Design review of a nanobody against an Immunity protein 40 domain-containing protein

The target was an Immunity protein 40 domain-containing protein from Pseudomonadota.

Target sequence: MTFLPPELALQSISHREIVLPLNAAIEAVDYFASKQIHILGWEGWILAEDGRVGHGSAPQGTTNLEDLSPLDAAELCRQTIPIAAREWSRDHPDSTDRLHFCITILCEPVPKIART

Starting nanobody, numbered sequentially along the chain: QLQLQESGPGLVKPSETLSLTCTVSGGSISHIVYYWGWIRQPPGKGLEWIGHILLSEYPEYNPSLENRVTISVDTSKNQFSLKLSSVTAADTAVYYCARTYVLNPRKTHRGQGTLVTVSS

Here is the predicted structure of the unmutated complex.
């Protein structure tokens, strides 16, 4: 979590991955965009009532965004994360699982992100 | 509502470029959550994905075709296009344009298709 502000990093349910609830996930996406950190994609994770963490019934998300500019990748994530959350909740109205979003970033800037 | 309509020549000579346009109505081609793409079906064979484009700027192509394929967008006309160069008889097929939802690739809306024959 070395790339997030502490208040966002503390909300991650994983030590190794950036795995955030909906509102924190959107804040993280906006933060990464502001720093021109390249988001490579996101996938859904769930936190089960018994504390298990995994993909489960979570949305698959978007991946392989390395060819997009950092801002376009961030915008795609900003648009798709809330839609996926809404669809998941509609499809699982009785679930006690808690939906989270695993966000993958590029630890090193992609050279072409320096273009205008 | 949403309609995808293929247009272009039905007959193309070998070695020339196949060129098709998809006109989109009932929806915007600029909508960020959709891939806009092309699929084909040669006679008596299964469907083959040709490629798609995201955000009018990020094409992705079937590796077996990628050196001959260009997909592009004209947002002002709400259209996207396919160009396939150096065609042979193997490129004879029904060509479909398609819109695919980025969060679920199984949610694809296809046009009716247009037969393109490659013949001398």
């Amino acid at each position: 979590m070395t790339f997030l502000p502490p208040e966002l990093a503390l909300q991650s349910i994983s030590h190794r991955e950036i795995v955030l609830p909906l509102n924190a996930a959107i804040e993280a996406v906006d933060y990464f965009a502001s720093k021109q950190i390249h988001i490579l994609g996101w996938e859904g994770w769930i936190l089960a009532e018994d504390g298990r963490v995994g993909h489960g019934s979570a949305p698959q998300g978007t991946t392989n965004l390395e060819d997009l500019s950092p801002l376009d990748a961030a915008e795609l994530c900003r648009q798709t994360i809330p839609i996926a959350a809404r669809e998941w909740s509609r499809d699982h109205p009785d679930s006690t699982d808690r939906l989270h979003f695993c966000i993958t970033i590029l630890c090193e800037p992609v050279p072409k992100i320096a273009r205008t | 509502q949403l309609q995808l309509q293929e247009s272009g020549p039905g007959l193309v000579k070998p070695s020339e470029t196949l060129s098709l346009t998809c006109t989109v109505s009932g929806g915007s081609i600029s909508h960020i959550v959709y891939y806009w793409g092309w699929i084909r079906q040669p006679p008596g064979k299964g469907l083959e994905w040709i490629g798609h484009i995201l955000l009018s700027e990020y094409p992705e192509y079937n590796p077996s075709l990628e050196n001959r394929v260009t997909i592009s967008v004209d947002t002002s006309k709400n259209q996207f296009s396919l160009k396939l160069s150096s065609v042979t008889a193997a490129d004879t097929a029904v060509y479909y344009c398609a819109r695919t939802y980025v969060l679920n690739p199984r949610k694809t809306h296809r046009g009716q298709g247009t037969l393109v024959t490659v013949s001398s």

All structures and binding effects described here were computed, not measured.

The first candidate made two swaps in the nanobody, I32D in CDR1 and L55K in CDR2. Ile32 had rested against the target's helical residues Glu75, Leu76 and Gln79, and Leu55 against its Asp72. Predicted binding was about the same, so the starting design remained the baseline. Asp32 hydrogen-bonded to Gln79 but sat near the negative Glu75, while Lys55 stayed against Asp72. Gains and losses may have cancelled.

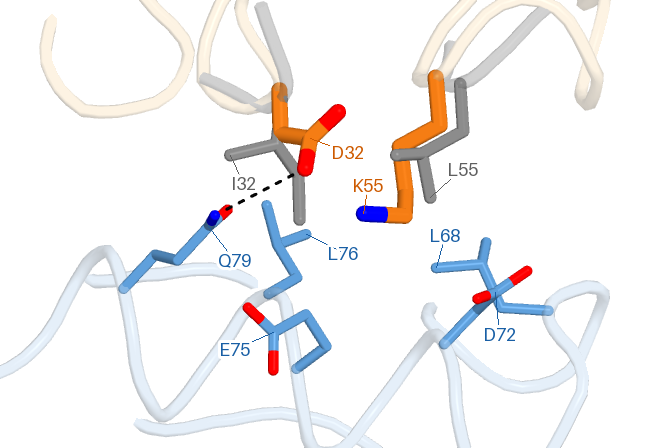
I32D and L55K near target Asp72, Glu75, Leu76 and Gln79, with old side chains in gray, new ones in orange and target residues in blue. Each close-up shows one of several predicted models, with close polar atoms joined by dashes; the discussion ignores those that don't recur across predictions.

Next came E57R in CDR2, where Glu57 had held its negative charge close to the target's Asp72. This swap was predicted to strengthen binding greatly and entered the baseline. Arg57 formed a salt bridge with Asp72, so the gain probably came from turning a repulsion into an attraction.

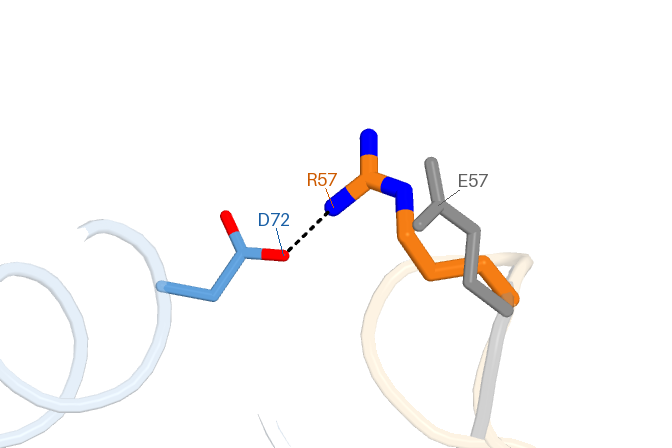
E57R beside target Asp72.

L55H and Y58F were tried together in CDR2. Leu55 had touched target Asp72, while Tyr58 had lain against target Asp67, Leu68 and Asp72, hydrogen-bonding to Asp72 and the backbone of Ser69. The pair was predicted to weaken binding severely. The nanobody could not be placed reliably on the target, leaving no new contacts to interpret. Loss of the tyrosine hydroxyl was a plausible cause, though this candidate could not separate the two swaps.

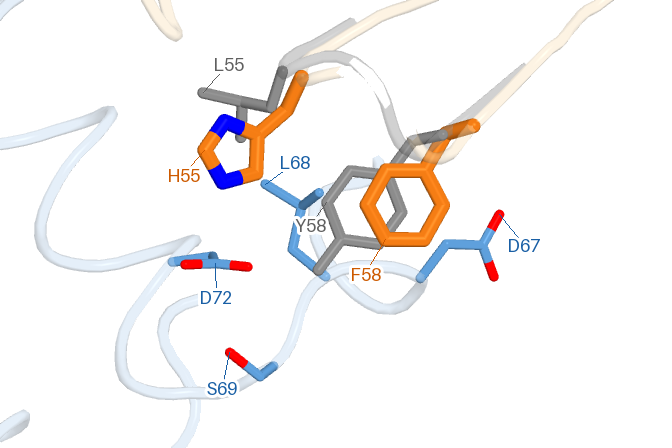
L55H and Y58F with target Asp67, Leu68, Ser69 and Asp72.

In CDR3, K107G was paired with T108I. Lys107 had been near the target's like-charged Arg90, and Thr108 had made no lasting contact. Predicted binding weakened. Neither new residue engaged the target steadily, and the contacts did not explain why removing an apparent repulsion came with a loss.

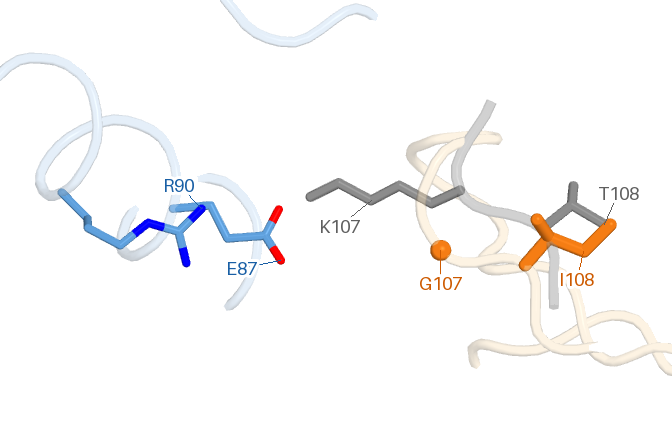
K107G and T108I with target Glu87 and Arg90.

Another CDR3 candidate combined L103T and K107Q. Leu103 had nestled among target Trp42, Gly61, Thr80 and Ala84, with Lys107 near target Arg90. A large weakening of binding was predicted. Thr103 touched Gly61, Thr62 and Thr80 but no longer Trp42 or Ala84. Gln107 only grazed target Glu87, and the nanobody's Tyr101 lost its hold on that glutamate. A short, polar threonine probably filled this largely nonpolar site poorly, although the other swap may have contributed.

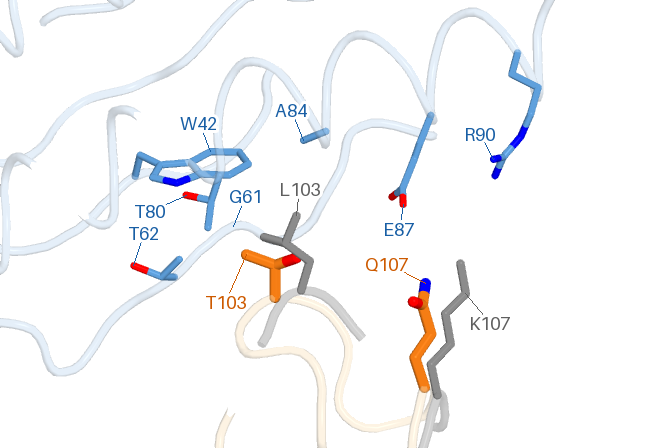
L103T and K107Q with target Trp42, Gly61, Thr80, Ala84, Glu87 and Arg90.

Y58F was then made alone, removing the hydroxyl from the tyrosine that had hydrogen-bonded to target Asp72 and the Ser69 backbone. It was predicted to weaken binding sharply, and no dependable bound arrangement emerged. Because phenylalanine retains the ring, the hydroxyl and its hydrogen bonds appeared to be what anchored this part of CDR2. This swap could also have been enough to explain the earlier loss with L55H.

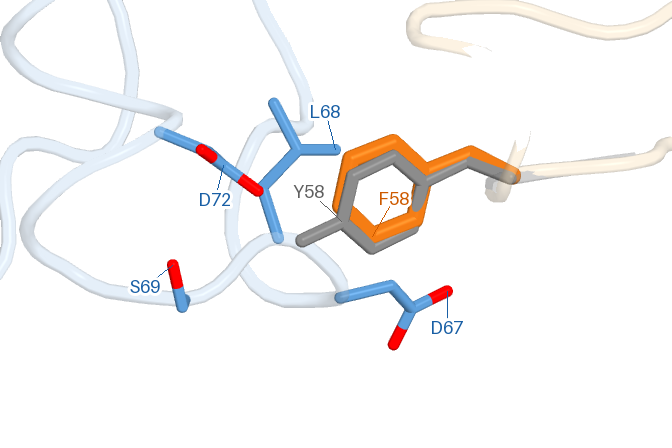
Y58F laid onto the baseline's pose, with target Asp67, Leu68, Ser69 and Asp72.

The following candidate carried I32Y and L103I. Ile32 had contacted target Glu75, Leu76 and Gln79, and Leu103 had met target Trp42, Gly61, Thr80 and Ala84. Binding was predicted to weaken greatly. The nanobody shifted on the target, Tyr32 lost Leu76, and Ile103 lost Trp42. Either the bulkier ring at 32 or the branch nearer the backbone at 103 could have spoiled the fit.

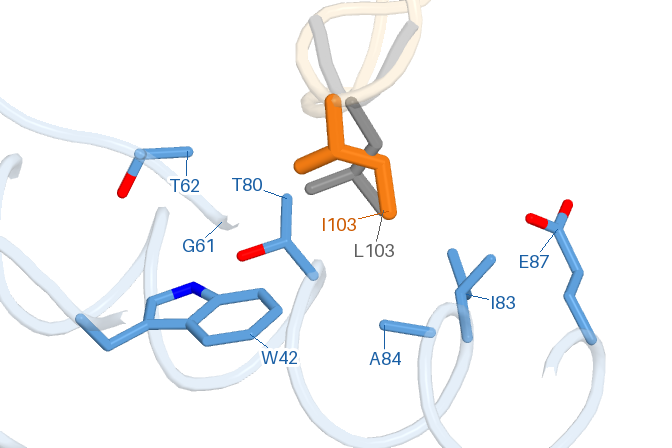
L103I among target Trp42, Gly61, Thr80 and Ala84.

Y58F was also combined with Y101R in CDR3. Tyr58 had made its hydrogen bonds to target Ser69 and Asp72, and Tyr101 had leaned on and hydrogen-bonded to target Glu87. The prediction was much weaker binding, with no trustworthy placement of the nanobody. Arginine might in principle pair with Glu87, but there was no sign that it made up for the missing hydroxyl at 58.

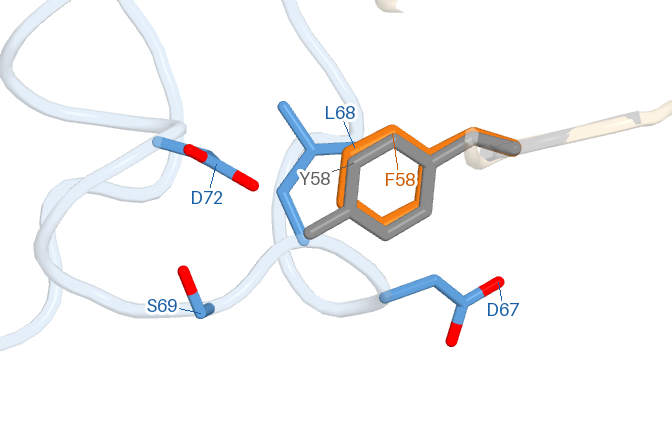
Y58F superimposed on the baseline's pose, beside target Asp67, Leu68, Ser69 and Asp72.

On its own, Y101F removed the hydroxyl from the tyrosine that had bonded to target Glu87. It left predicted binding essentially unchanged and was not adopted at this step. Phe101 settled against target Ile83, the nanobody's Val33 gained contact with target Gln79 and Ile83, and its Lys107 formed a salt bridge with Glu87. Unlike the hydroxyl at 58, this one seemed dispensable, perhaps because those contacts compensated.

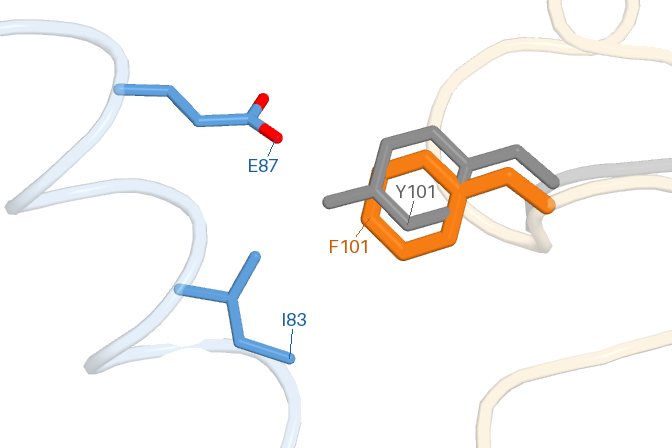
Y101F with target Ile83 and Glu87.

L55M replaced the CDR2 leucine lying against target Asp72. Methionine was predicted to strengthen binding and was carried forward. It touched the same aspartate, so the contacts alone did not account for the gain, though a flexible, unbranched chain may have fitted the surface more comfortably.

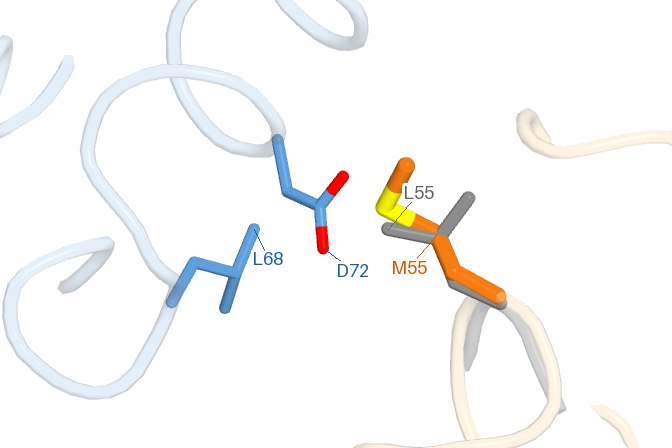
L55M with target Leu68 and Asp72.

From that baseline, M55K put a positive charge where methionine had met target Asp72. Predicted binding held about level, and Met55 stayed. Lys55 kept the contact and added a salt bridge. Elsewhere, nanobody Ile32, Val33 and Tyr101 picked up target Asp72, Gln79 and Thr80 respectively, while Tyr58 lost target Asp67 and Tyr101 lost target Glu87. These exchanges may have balanced out, and the result was consistent with a long, unbranched chain suiting position 55.

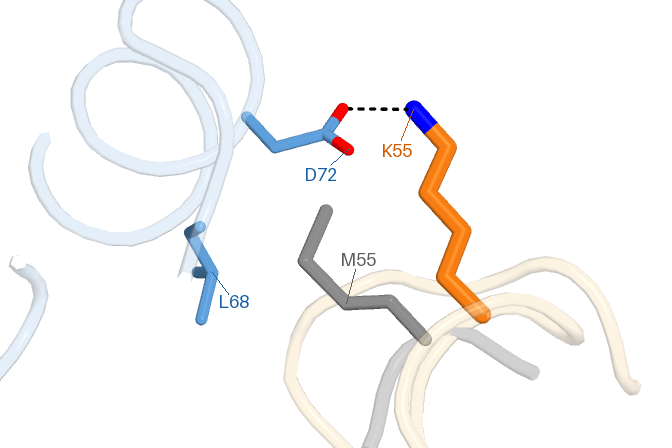
M55K with target Leu68 and Asp72.

In CDR1, V33N changed a valine that had rested on target Thr80. The swap was predicted to weaken binding by a wide margin. Asn33 only brushed target Leu76, Gln79, Thr80 and Ile83, and the nanobody's Leu54 came away from target Leu68. A polar amide was probably a poor match for this partly hydrophobic helix face, where it would shed water without gaining a steady hydrogen bond.

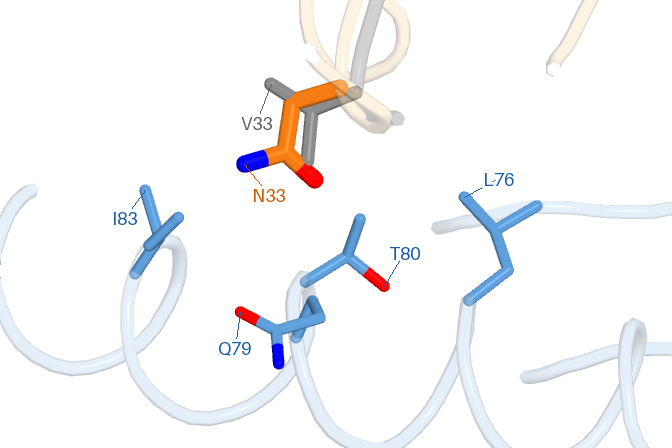
V33N facing target Leu76, Gln79, Thr80 and Ile83.

V33L exchanged the same valine, with its contact to target Thr80, for a longer hydrophobic residue. No appreciable change in binding was predicted, and valine was retained. Leu33 lay against target Ile83 instead, suggesting that one nonpolar contact along this helix could stand in for another.

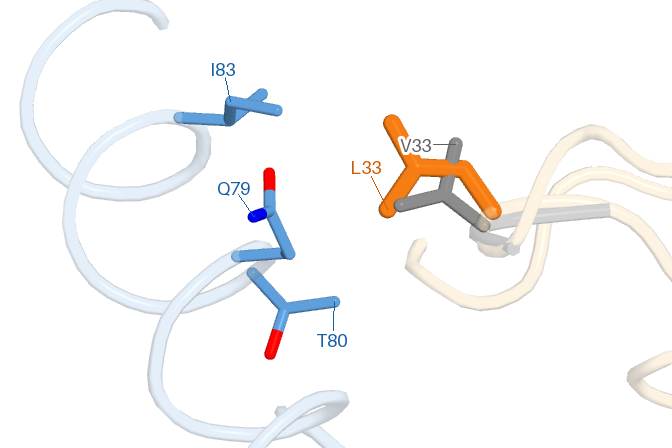
V33L facing target Gln79, Thr80 and Ile83.

M55H and L103Y came as a pair. Met55 had touched target Asp72, and Leu103 had occupied the site formed by target Trp42, Gly61, Thr80, Ile83 and Ala84. Together they were predicted to weaken binding greatly. His55 scarcely reached Asp72. Tyr103 kept leucine's partners and hydrogen-bonded to target Glu87, but nanobody Tyr101 lost its own contacts with Glu87. Nanobody Ile32, Val33 and Val102 also gained contacts, so more touching did not imply a better fit. Crowding at 103, looser packing at 55 or both may have been responsible.

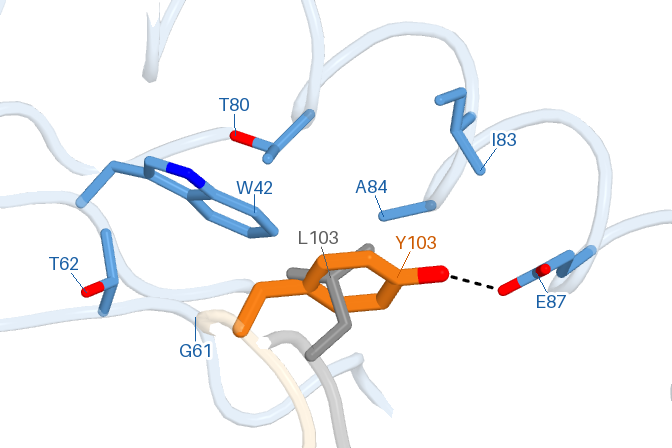
L103Y among target Trp42, Gly61, Thr80, Ile83, Ala84 and Glu87.

Y101H and L103V altered the tyrosine bonded to target Glu87 and the leucine in the target's Trp42 site. Predicted binding weakened steeply. His101 made only glancing contact with target Ile83 and Glu87. Val103 kept Trp42, Gly61 and Thr80 but lost Ile83 and Ala84, although nanobody Val33 now reached Ile83. Valine may have been too short to fill the site, but its effect could not be separated from that of histidine.

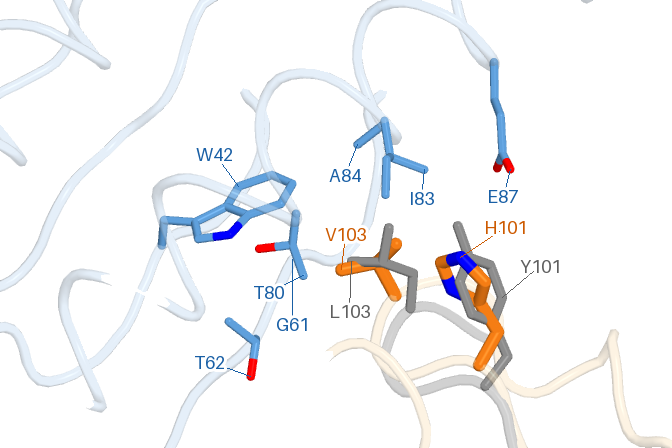
Y101H and L103V with target Trp42, Gly61, Thr80, Ile83, Ala84 and Glu87.

L54I moved the branch point of the CDR2 leucine that had touched Leu68 in a target loop. This was predicted to weaken binding. Ile54 had no persistent target contact, and nanobody Val33 lost target Thr80. Since the two isomers are similarly hydrophobic, leucine's shape was probably what let it reach Leu68.

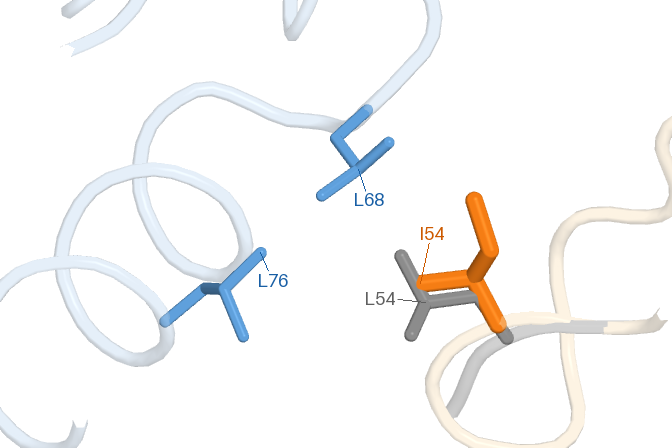
L54I with target Leu68 and Leu76.

H31D in CDR1 was tried with K107R in CDR3. Neither His31 nor Lys107 had a stable target contact in this baseline. The candidate was predicted to strengthen binding, and both swaps were kept. Arg107 formed a salt bridge with target Glu87 despite lying near target Arg90, while Asp31 found no steady partner. The bridge was the visible explanation, but an indirect contribution from Asp31 could not be excluded.

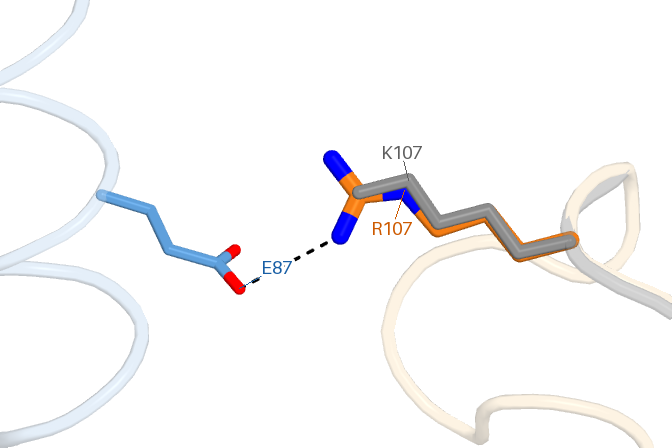
K107R beside target Glu87.

E60S in CDR2 was then combined with Y101F. Glu60 had not engaged the target consistently, whereas Tyr101 had lain against target Glu87 and hydrogen-bonded to it. Predicted binding strengthened, and this candidate became the baseline. Ser60 also lacked a steady contact, Phe101 lightly touched target Ile83 and Glu87, and nanobody Val33 gained Ile83. Y101F had been neutral earlier, so the gain might have come from removing a negative charge opposite an acidic target surface, or from phenylalanine working better alongside Arg107. The contacts did not settle the question.

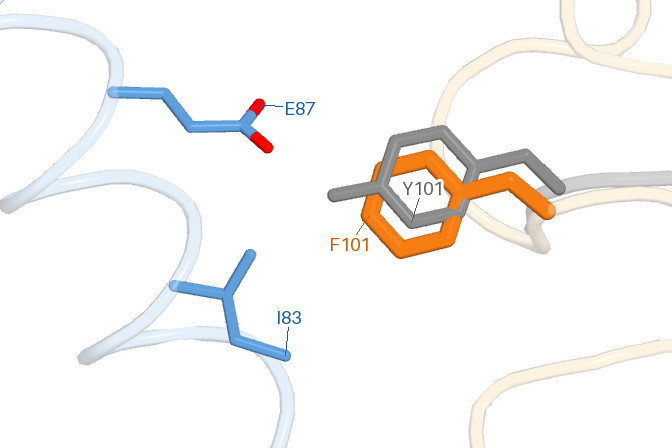
Y101F near target Ile83 and Glu87.

V33W was tested with R107K. Val33 had sat against target Gln79, Thr80 and Ile83, and Arg107 had paired with target Glu87. These swaps were predicted to weaken binding and were dropped. Lys107 preserved the salt bridge, while Trp33 kept Gln79 and Ile83 but lost Thr80. The large indole may have fitted the helix less well, though the return to lysine could also have mattered.

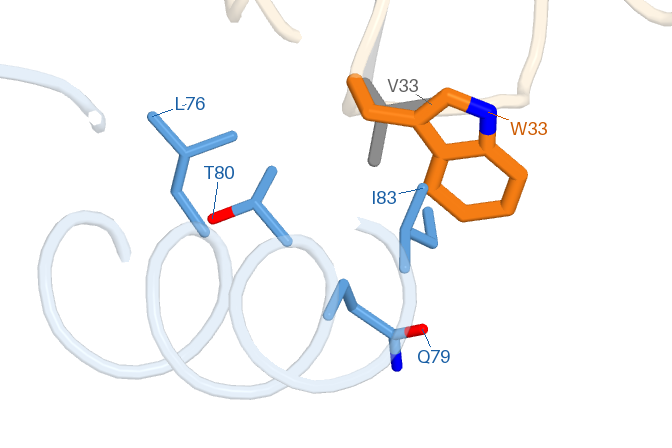
V33W facing target Leu76, Gln79, Thr80 and Ile83.

The best design overall carried H31D, L55M, E57R, E60S, Y101F and K107R. It was predicted to bind far more strongly than the starting nanobody, and its interface was modelled with confidence.

Final sequence: QLQLQESGPGLVKPSETLSLTCTVSGGSISDIVYYWGWIRQPPGKGLEWIGHILMSRYPSYNPSLENRVTISVDTSKNQFSLKLSSVTAADTAVYYCARTFVLNPRRTHRGQGTLVTVSS

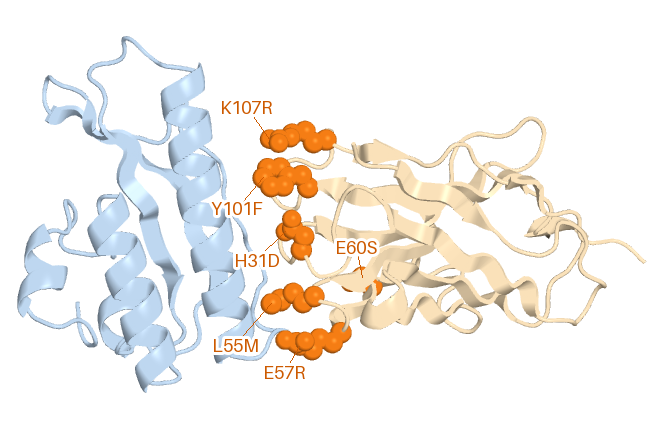
The whole final complex, with the target in pale blue, the nanobody in pale orange and side chains that differ from the start as orange spheres.

Around the target's Asp72 and the loop before it, the predictions favored a binder with Tyr58 hydrogen-bonding to Asp72 and the Ser69 backbone, Arg57 supplying the opposite charge, and Leu54 reaching target Leu68. Binder position 55 did best with a long, flexible chain, either methionine or lysine. Along the target's helix, they favored an aliphatic valine or leucine at binder position 33. Ile32 was retained beside it, although aspartate was tolerated there in company with Lys55. In CDR3, they favored Leu103 against target Trp42, Gly61 and Thr80, and Arg107 paired with target Glu87, though both positions were only ever changed alongside another. Binder position 101 accepted tyrosine or phenylalanine, and Asp31 and Ser60 had no evident direct role.

The predictions argued most clearly against removing the binder's hydroxyl at 58, leaving glutamate at 57, or placing asparagine at 33 or isoleucine at 54. Every candidate that replaced Leu103 was also predicted to bind much more weakly, whether the substitute was smaller, larger or merely branched differently.